# Substitutions in a helical minibinder against YciE

The binder covered a mostly helical surface of YciE, a ferritin-like metal-binding protein from Roseobacteraceae, where hydrophobic patches lay among charged side chains. No experimental measurements were used, so all structures and binding effects are computational predictions.

Target sequence: MKVNDFQDLYIAELSELRSVEAQMADHLGALATQATNTSLADAITAHRNATENHRDRIDTLLQGHGATAGDSHDDASMHAILAETDKWAEMIDDSNLRDAGLIASLQRMEHYEIAVLGTLASWASKLGYDHDATVLSGILEDDKVCDARLTQIAQNGIDTKLH

Starting binder, 87 residues: SDEEEREALLAFLEYMMQTDRALIEALEEQYEEYKELKEEIEDNPDEAKREELQEILDEMMEAQQDLIDYFKEELAAVEELYEEVAQ

Predicted structure:
């Protein structure tokens, strides 16, 4: 990555976020089939739909700056979470523990994504990209709602049995 | 049986620790990439741009460290629970 000014850095990190959303969108469908609790499966499916929308909106932002997601590098942090989740989700036979693991992994994805979005929304504002900032803040709010829903599902009996 | 449930819980906790460790490793690698980028921009001849990029990268590295610390605390909590169950 060649970075000469703040805009270059913003575009590079926005492209990284696009990879985060794309990887999630590609994997969440399969993860939904791994869930036994129907509220969890529904939440993962809804989140996949939202994540596809987020990816497309980020693509539109990149296009507005004369950039494309061309040969975008896969974000290593999201890749790590998804790769580990894929590896063990089929190996855990206990449906309650598997659901708890899915929630834990999804919330790690959300917490990582929220941190990236917060930084990018702040940078968009500093750069005077008010439309970008509005879009990114909206995505950030969607992710916070998803995280809260996952916490609520966990509190209804899945995650609280870790003892 | 109680032993089967205990073994299943230990396996689950181990998988969660492995997930956290992989994530932390990726975040630390990204932190090092930001640090390398910060060194590269020292060669930028435009002083104003160089100073601005240094400030932004400092903010990035601080935010990245906060995120690493957050997940290290999660990992430590899982490790502690693993030890309790393993007793």
């Amino acid at each position: 990555m060649k970075v000469n000014d703040f805009q270059d850095l913003y575009i590079a990190e926005l492209s990284e976020l696009r990879s985060v959303e794309a990887q999630m969108a590609d994997h969440l469908g399969a993860l939904a089939t791994q869930a036994t609790n129907t509220s969890l499966a529904d939440a993962i499916t809804a989140h996949r739909n939202a994540t596809e929308n987020h990816r497309d909106r980020i693509d539109t932002l990149l296009q507005g700056h004369g950039a494309t997601a061309g040969d975008s590098h896969d974000d290593a942090s999201m890749h790590a979470i998804l790769a580990e989740t894929d590896k063990w989700a089929e190996m855990i036979d206990d449906s309650n523990l598997r659901d708890a693991g899915l929630i834990a992994s999804l919330q790690r994805m959300e917490h990582y994504e929220i941190a990236v979005l917060g930084t990018l929304a702040s940078w968009a504002s500093k750069l005077g990209y008010d439309h970008d900032a509005t879009v990114l803040s909206g995505i950030l709010e969607d992710d916070k709602v998803c995280d809260a829903r996952l916490t609520q599902i966990a509190q209804n009996g899945i995650d609280t049995k870790l003892h | 049986s109680d032993e089967e449930e205990r073994e299943a819980l230990l396996a689950f906790l181990e998988y969660m620790m492995q997930t956290d460790r992989a994530l932390i490793e990726a975040l630390e690698e990204q932190y090092e990439e930001y640090k390398e980028l910060k060194e590269e921009i020292e060669d930028n001849p435009d002083e104003a741009k160089r100073e601005e990029l240094q400030e932004i990268l400092d903010e990035m590295m601080e935010a990245q460290q906060d995120l690493i610390d957050y997940f290290k605390e999660e990992l430590a909590a899982v490790e502690e629970l693993y030890e309790e169950v393993a007793q």

Two binder helices formed most of the interface. Each design added one substitution to the incumbent, the best binder so far, and was compared with it.

## The target's N-terminal patch and the Ser77 region

The first design carried p.Leu53Val in helix 2, where leucine had packed against target Val3, Asp5 and Leu9. Our calculations indicated that it disfavored complex formation. Valine kept only Asp5, probably being too short to reach the hydrophobic pair.

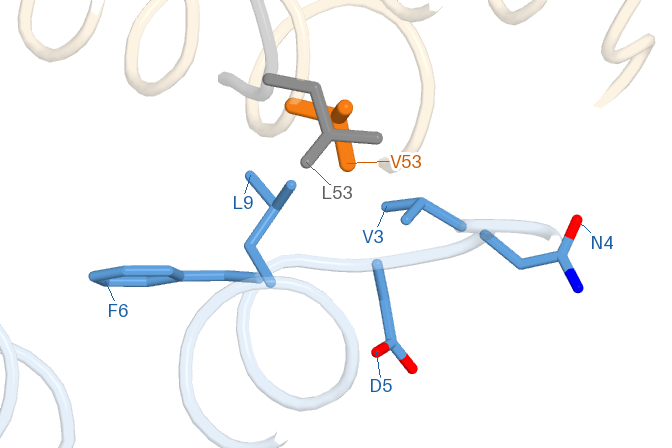
The p.Leu53Val site with target Val3, Asp5 and Leu9, showing the old side chain in gray, the new in orange and target residues in blue. In every panel, a dashed line is a polar contact in that particular model; only those that persist from model to model count as bonds in the text.

In helix 1, p.Leu27Asn replaced a leucine resting on target Tyr112. When introduced, it was predicted to impair binding severely. Asparagine hydrogen-bonded to target Ser77 but left Tyr112, apparently a poor exchange for nonpolar packing.

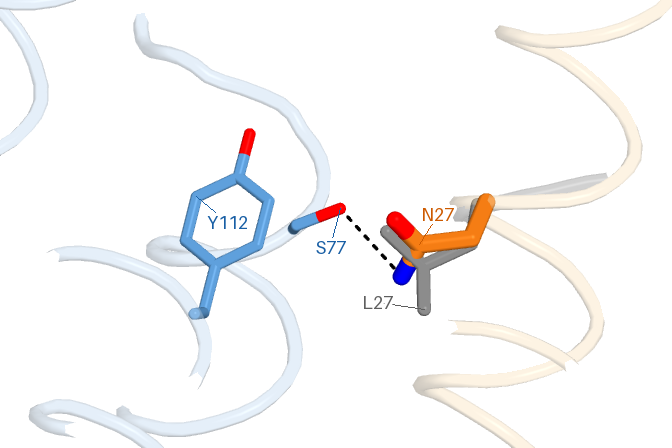
The p.Leu27Asn site with target Ser77 and Tyr112.

The neighboring p.Ala26Leu enlarged a residue lying against target Ala76 and Ser77. So edited, the binder was expected to bind much less strongly. Leucine touched only Ala76, and binder Ala22 lost target Glu84, suggesting that the bulk disturbed a close helix-to-helix fit.

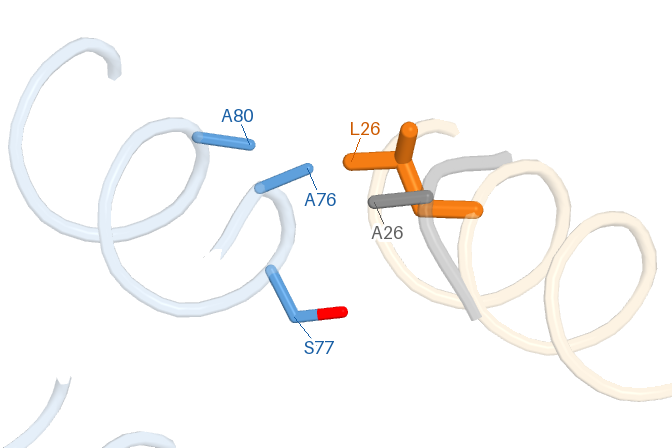
The p.Ala26Leu site with target Ala76, Ser77 and Ala80.

## Helix 1 opposite target Trp88 and Glu16

The substitution p.Thr19Asp changed a threonine that packed on target Glu84 and hydrogen-bonded to Trp88. Applied to the incumbent, it favored predicted binding, and it was carried forward. Aspartate kept the hydrogen bond, packed against Trp88 and formed a salt bridge with target Arg108. That charge pairing probably outweighed repulsion from nearby Glu84.

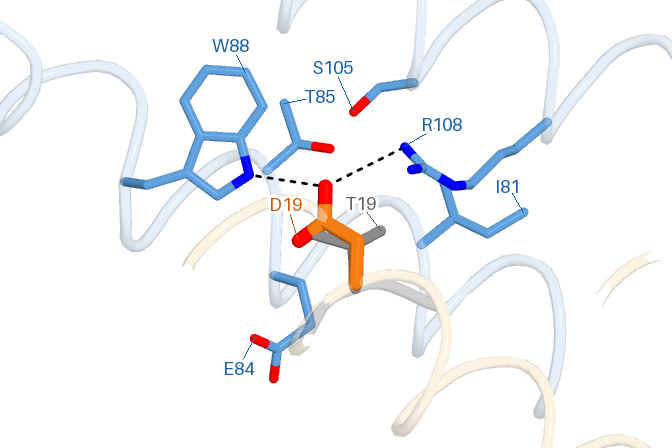
The p.Thr19Asp site with target Glu84, Trp88 and Arg108.

Next came p.Gln30Trp, at a glutamine that only grazed target Glu16, Ser77 and Tyr112. Checked in silico, it looked like a major downgrade. Tryptophan packed against and hydrogen-bonded to Glu16, but binder Tyr15 lost target Ile92, and binder Met16 lost target Trp88 and Gly101. The large ring may have shifted the helix.

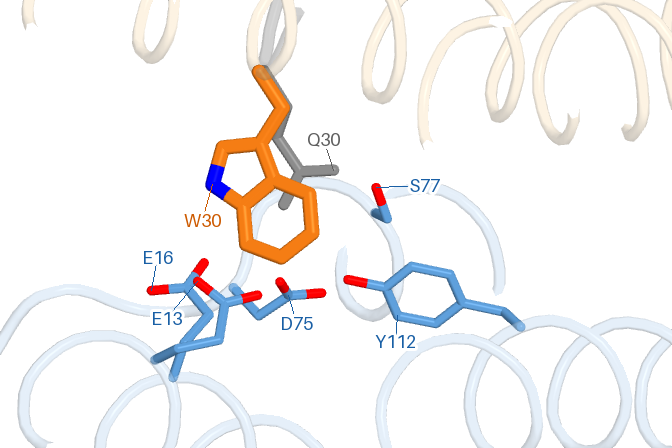
The p.Gln30Trp site with target Glu16, Ser77 and Tyr112.

With p.Met16Trp, an indole replaced the methionine lying on target Trp88 and Gly101. Taken on its own, it appeared to disfavor predicted binding strongly. Tryptophan contacted target Ala104 instead, and binder Asp19 stopped packing on Trp88. A flexible chain presumably fitted here better than a rigid ring.

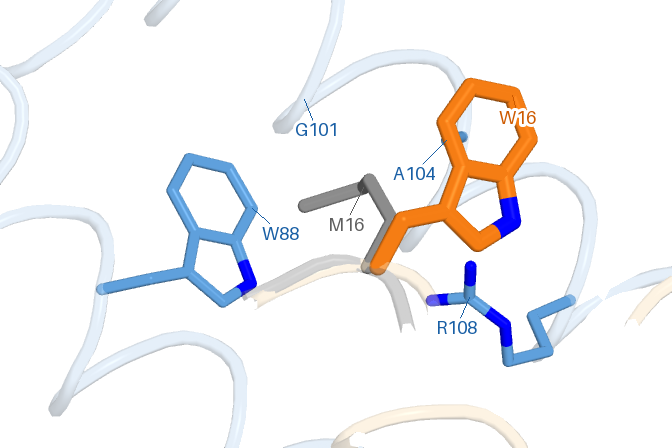
The p.Met16Trp site with target Trp88, Gly101 and Ala104.

## Packing positions along both helices

In helix 2, p.Leu57Phe altered a contact with target Leu9. Our calculations indicated that it heavily disfavored complex formation. Phenylalanine still touched Leu9, but binder Leu53 lost that residue and met target Phe6, so the ring may have crowded its neighbor.

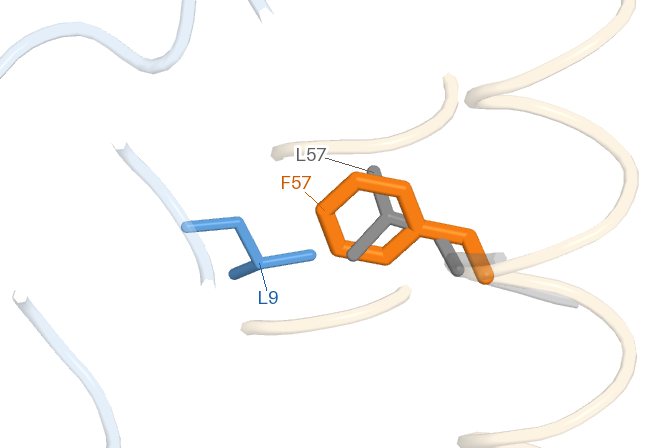
The p.Leu57Phe site with target Leu9.

Back in helix 1, p.Ala22Trp replaced an alanine packed against target Glu84. Once introduced, it greatly impaired modelled binding. Tryptophan spread over target Ala80, Ala83 and Glu84, while binder Tyr15 and Met16 lost contacts around target Trp88 and Ile92. The added local packing seemed to cost fit elsewhere.

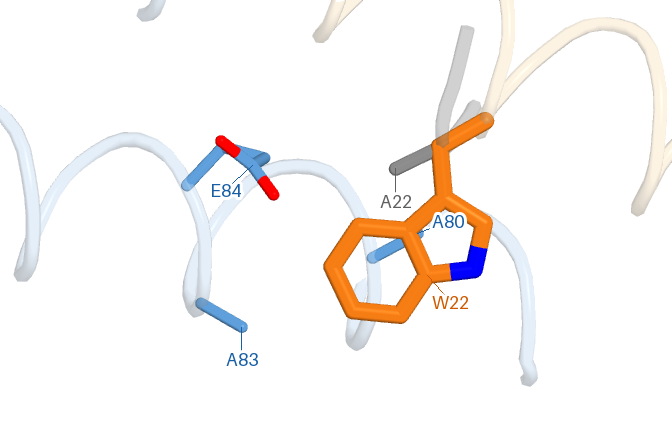
The p.Ala22Trp site with target Ala80, Ala83 and Glu84.

The substitution p.Leu27Phe revisited the leucine on target Tyr112. With this change, the binder was predicted to bind far less strongly. Phenylalanine kept Tyr112 and added target Ser77, but binder Phe12, Tyr15 and Met16 each lost packing. Together with the asparagine result, this suggested that both size and hydrophobicity mattered.

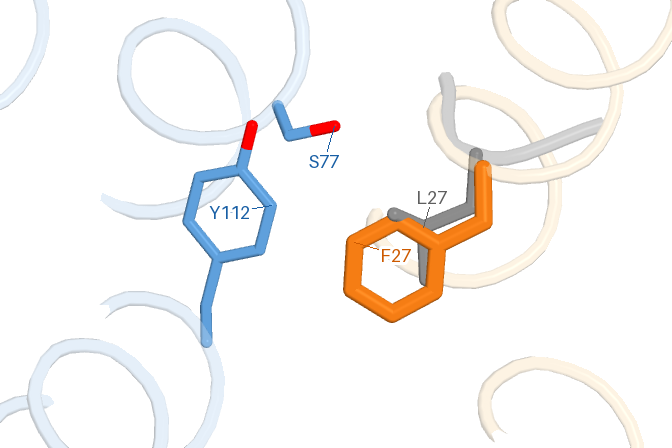
The p.Leu27Phe site with target Ser77 and Tyr112.

In p.Leu53Ile, an isomer replaced the leucine spanning target Val3, Asp5 and Leu9. Applied to the incumbent, it sharply disfavored computed binding. Like valine, isoleucine retained only Asp5. Both branch near the backbone, which pointed to shape as well as length.

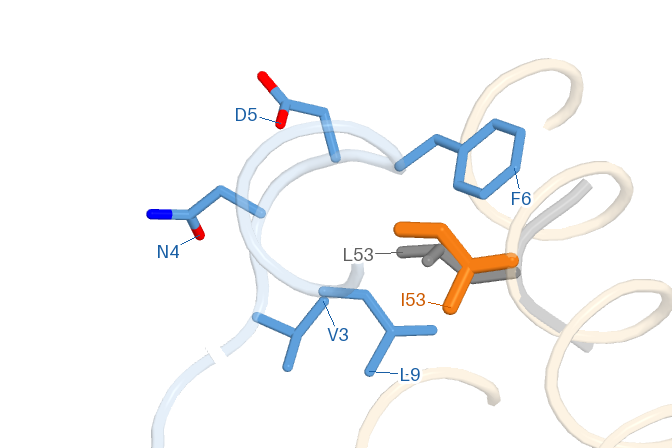
The p.Leu53Ile site with target Val3, Asp5 and Leu9.

Farther along helix 2, p.Leu67Gln put an amide where leucine had packed on target Tyr112 and Ala115. In silico, it looked like a substantial downgrade. Glutamine kept Ala115 but lost Tyr112, whose ring probably needed a nonpolar partner.

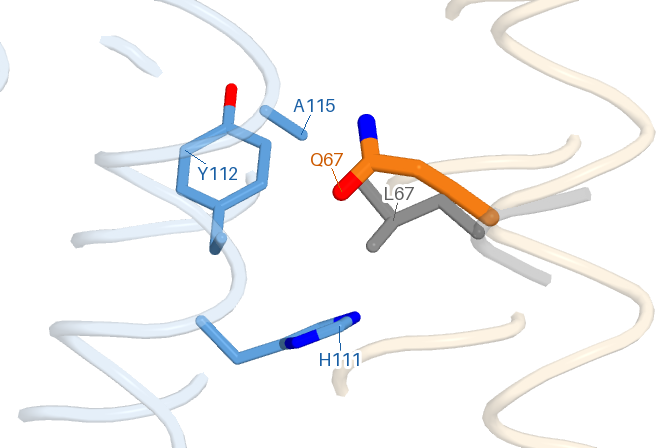
The p.Leu67Gln site with target His111, Tyr112 and Ala115.

The following design, p.Leu53His, again replaced the leucine against target Val3, Asp5 and Leu9. By itself, it appeared to disfavor predicted binding severely. The binder could not be placed reliably, so no new contacts could be read. A polar ring may have suited the hydrophobic patch poorly.

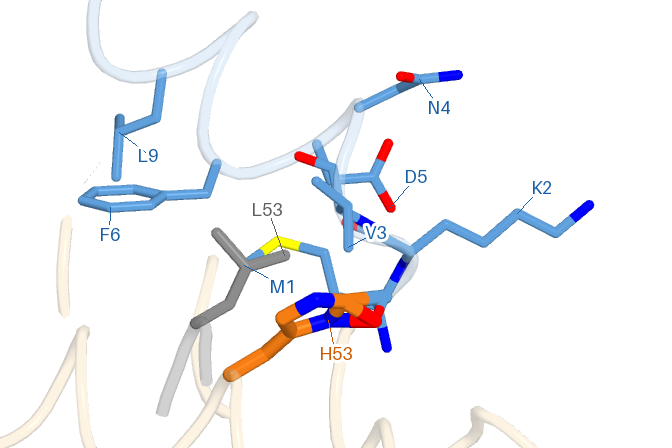
The p.Leu53His site with target Val3, Asp5 and Leu9.

With p.Leu53Asn, the same leucine and its contacts were exchanged for a small amide. Our calculations indicated that this strongly disfavored complex formation. The binding arrangement was again uncertain. Asparagine branches where leucine does, so shape without hydrophobicity seemed insufficient.

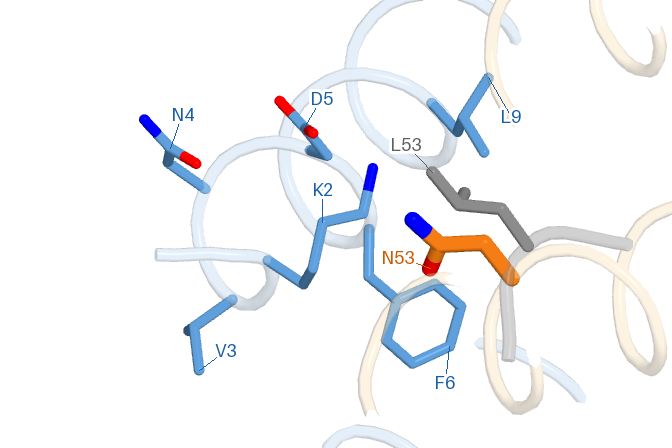
The p.Leu53Asn site with target Val3, Asp5 and Leu9.

## Helix 1 opposite target Glu84 and Glu13

The substitution p.Gln18Ser shortened a side chain that just brushed target Glu84. When introduced, it was predicted to impair binding. Serine gained a hydrogen bond to Glu84 and nothing else changed, so the contacts did not explain the result.

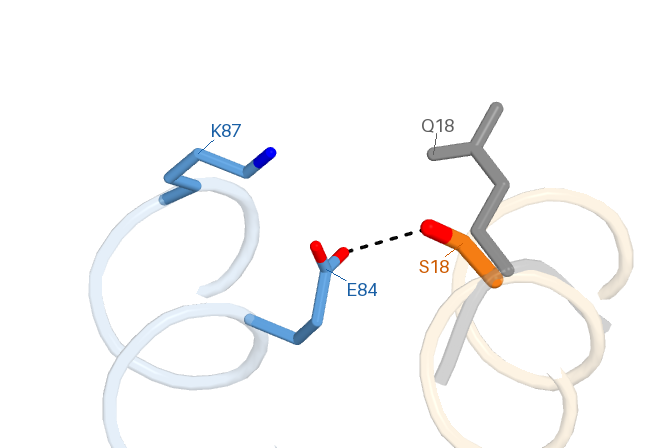
The p.Gln18Ser site with target Glu84 and Lys87.

Then p.Asp19Arg reversed the charge of the aspartate that sat near target Glu84 and bonded to Trp88 and Arg108. So edited, the binder was expected to bind much more weakly. Arginine packed on target Glu84, Ala104, Ser105 and Arg108 but lost Trp88. Positive charge beside Arg108 probably turned attraction into repulsion.

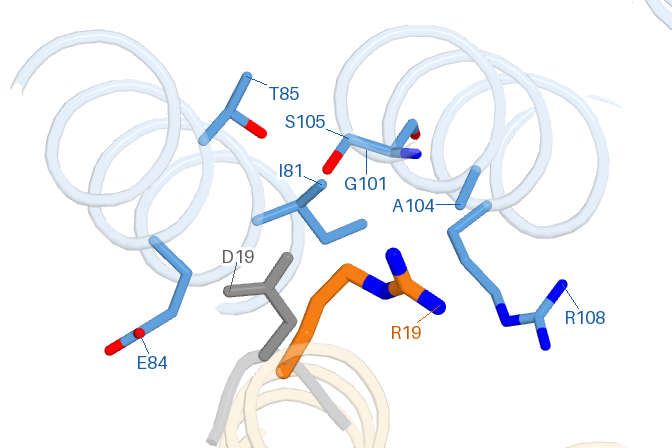
The p.Asp19Arg site with target Glu84, Ala104, Ser105 and Arg108.

A neutral alternative, p.Asp19Gln, replaced that same partner of target Trp88 and Arg108. Applied to the incumbent, it greatly disfavored modelled binding. Glutamine hydrogen-bonded to target Thr85, Ser105 and the Ile81 backbone, yet lost Trp88 and the salt bridge. Across the variants, a short, negative side chain seemed to fit best.

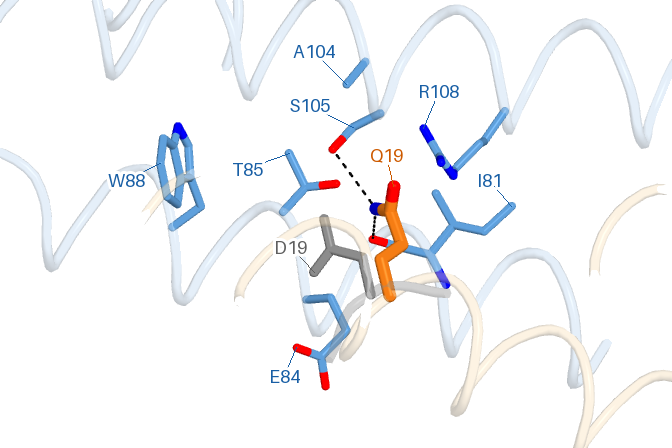
The p.Asp19Gln site with target Ile81, Thr85, Trp88, Ser105 and Arg108.

The substitution p.Tyr34Arg replaced a tyrosine in only marginal contact with target Glu13. Checked in silico, it looked like an upgrade and became the incumbent. Arginine formed a salt bridge with Glu13, and binder Asp19 gained packing on target Glu84. The long, positive side chain probably helped by engaging an underused carboxylate without displacing other contacts.

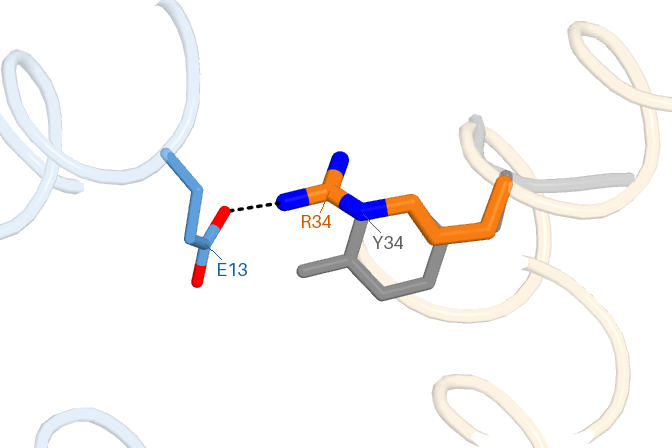
The p.Tyr34Arg site with target Glu13.

## The whole interface

The best design combined p.Thr19Asp and p.Tyr34Arg. It was predicted to bind far better than the starting binder, with a confidently modelled interface.

Final binder: SDEEEREALLAFLEYMMQDDRALIEALEEQYEERKELKEEIEDNPDEAKREELQEILDEMMEAQQDLIDYFKEELAAVEELYEEVAQ

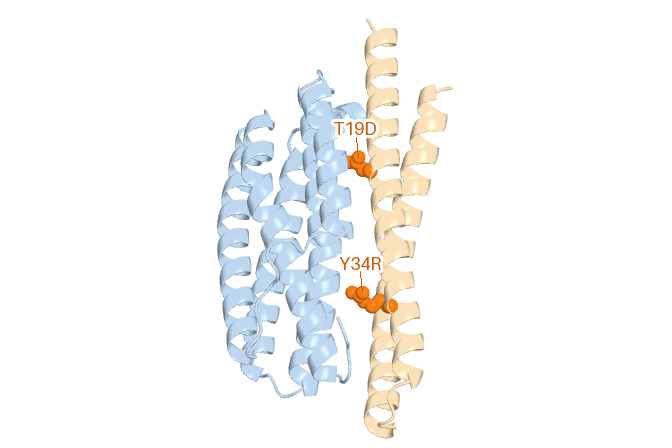
The final complex, with the target in pale blue, the binder in pale orange and the side chains at p.Thr19Asp and p.Tyr34Arg as orange spheres.

The predictions favored charges complementary to the target: binder Asp19 against target Arg108 and Trp88, and binder Arg34 against target Glu13. Binder Asp20 also paired with target Arg108, and binder Glu59 with target Lys126, though neither was varied.

Nonpolar packing carried much of the rest. Leucine was preferred at binder positions 53 and 57 on the target's Val3 and Leu9 patch, and at 27 and 67 against target Tyr112. Binder Met16 suited target Trp88 and Gly101. Beside it, binder Phe12 and Tyr15 covered target Leu97 and Ile92, respectively, but went untested. Small alanines were preferred at binder positions 22 and 26, and glutamine at 18 and 30, with Gln30 hydrogen-bonding to target Asp75, Ser77 and Tyr112 in the final model.

The predictions argued against extra bulk at close-fitting positions, polar replacements for the interface leucines, branching near the backbone at binder position 53, and long neutral or positive side chains at 19. New hydrogen bonds alone were not enough, particularly when they displaced hydrophobic packing or a salt bridge.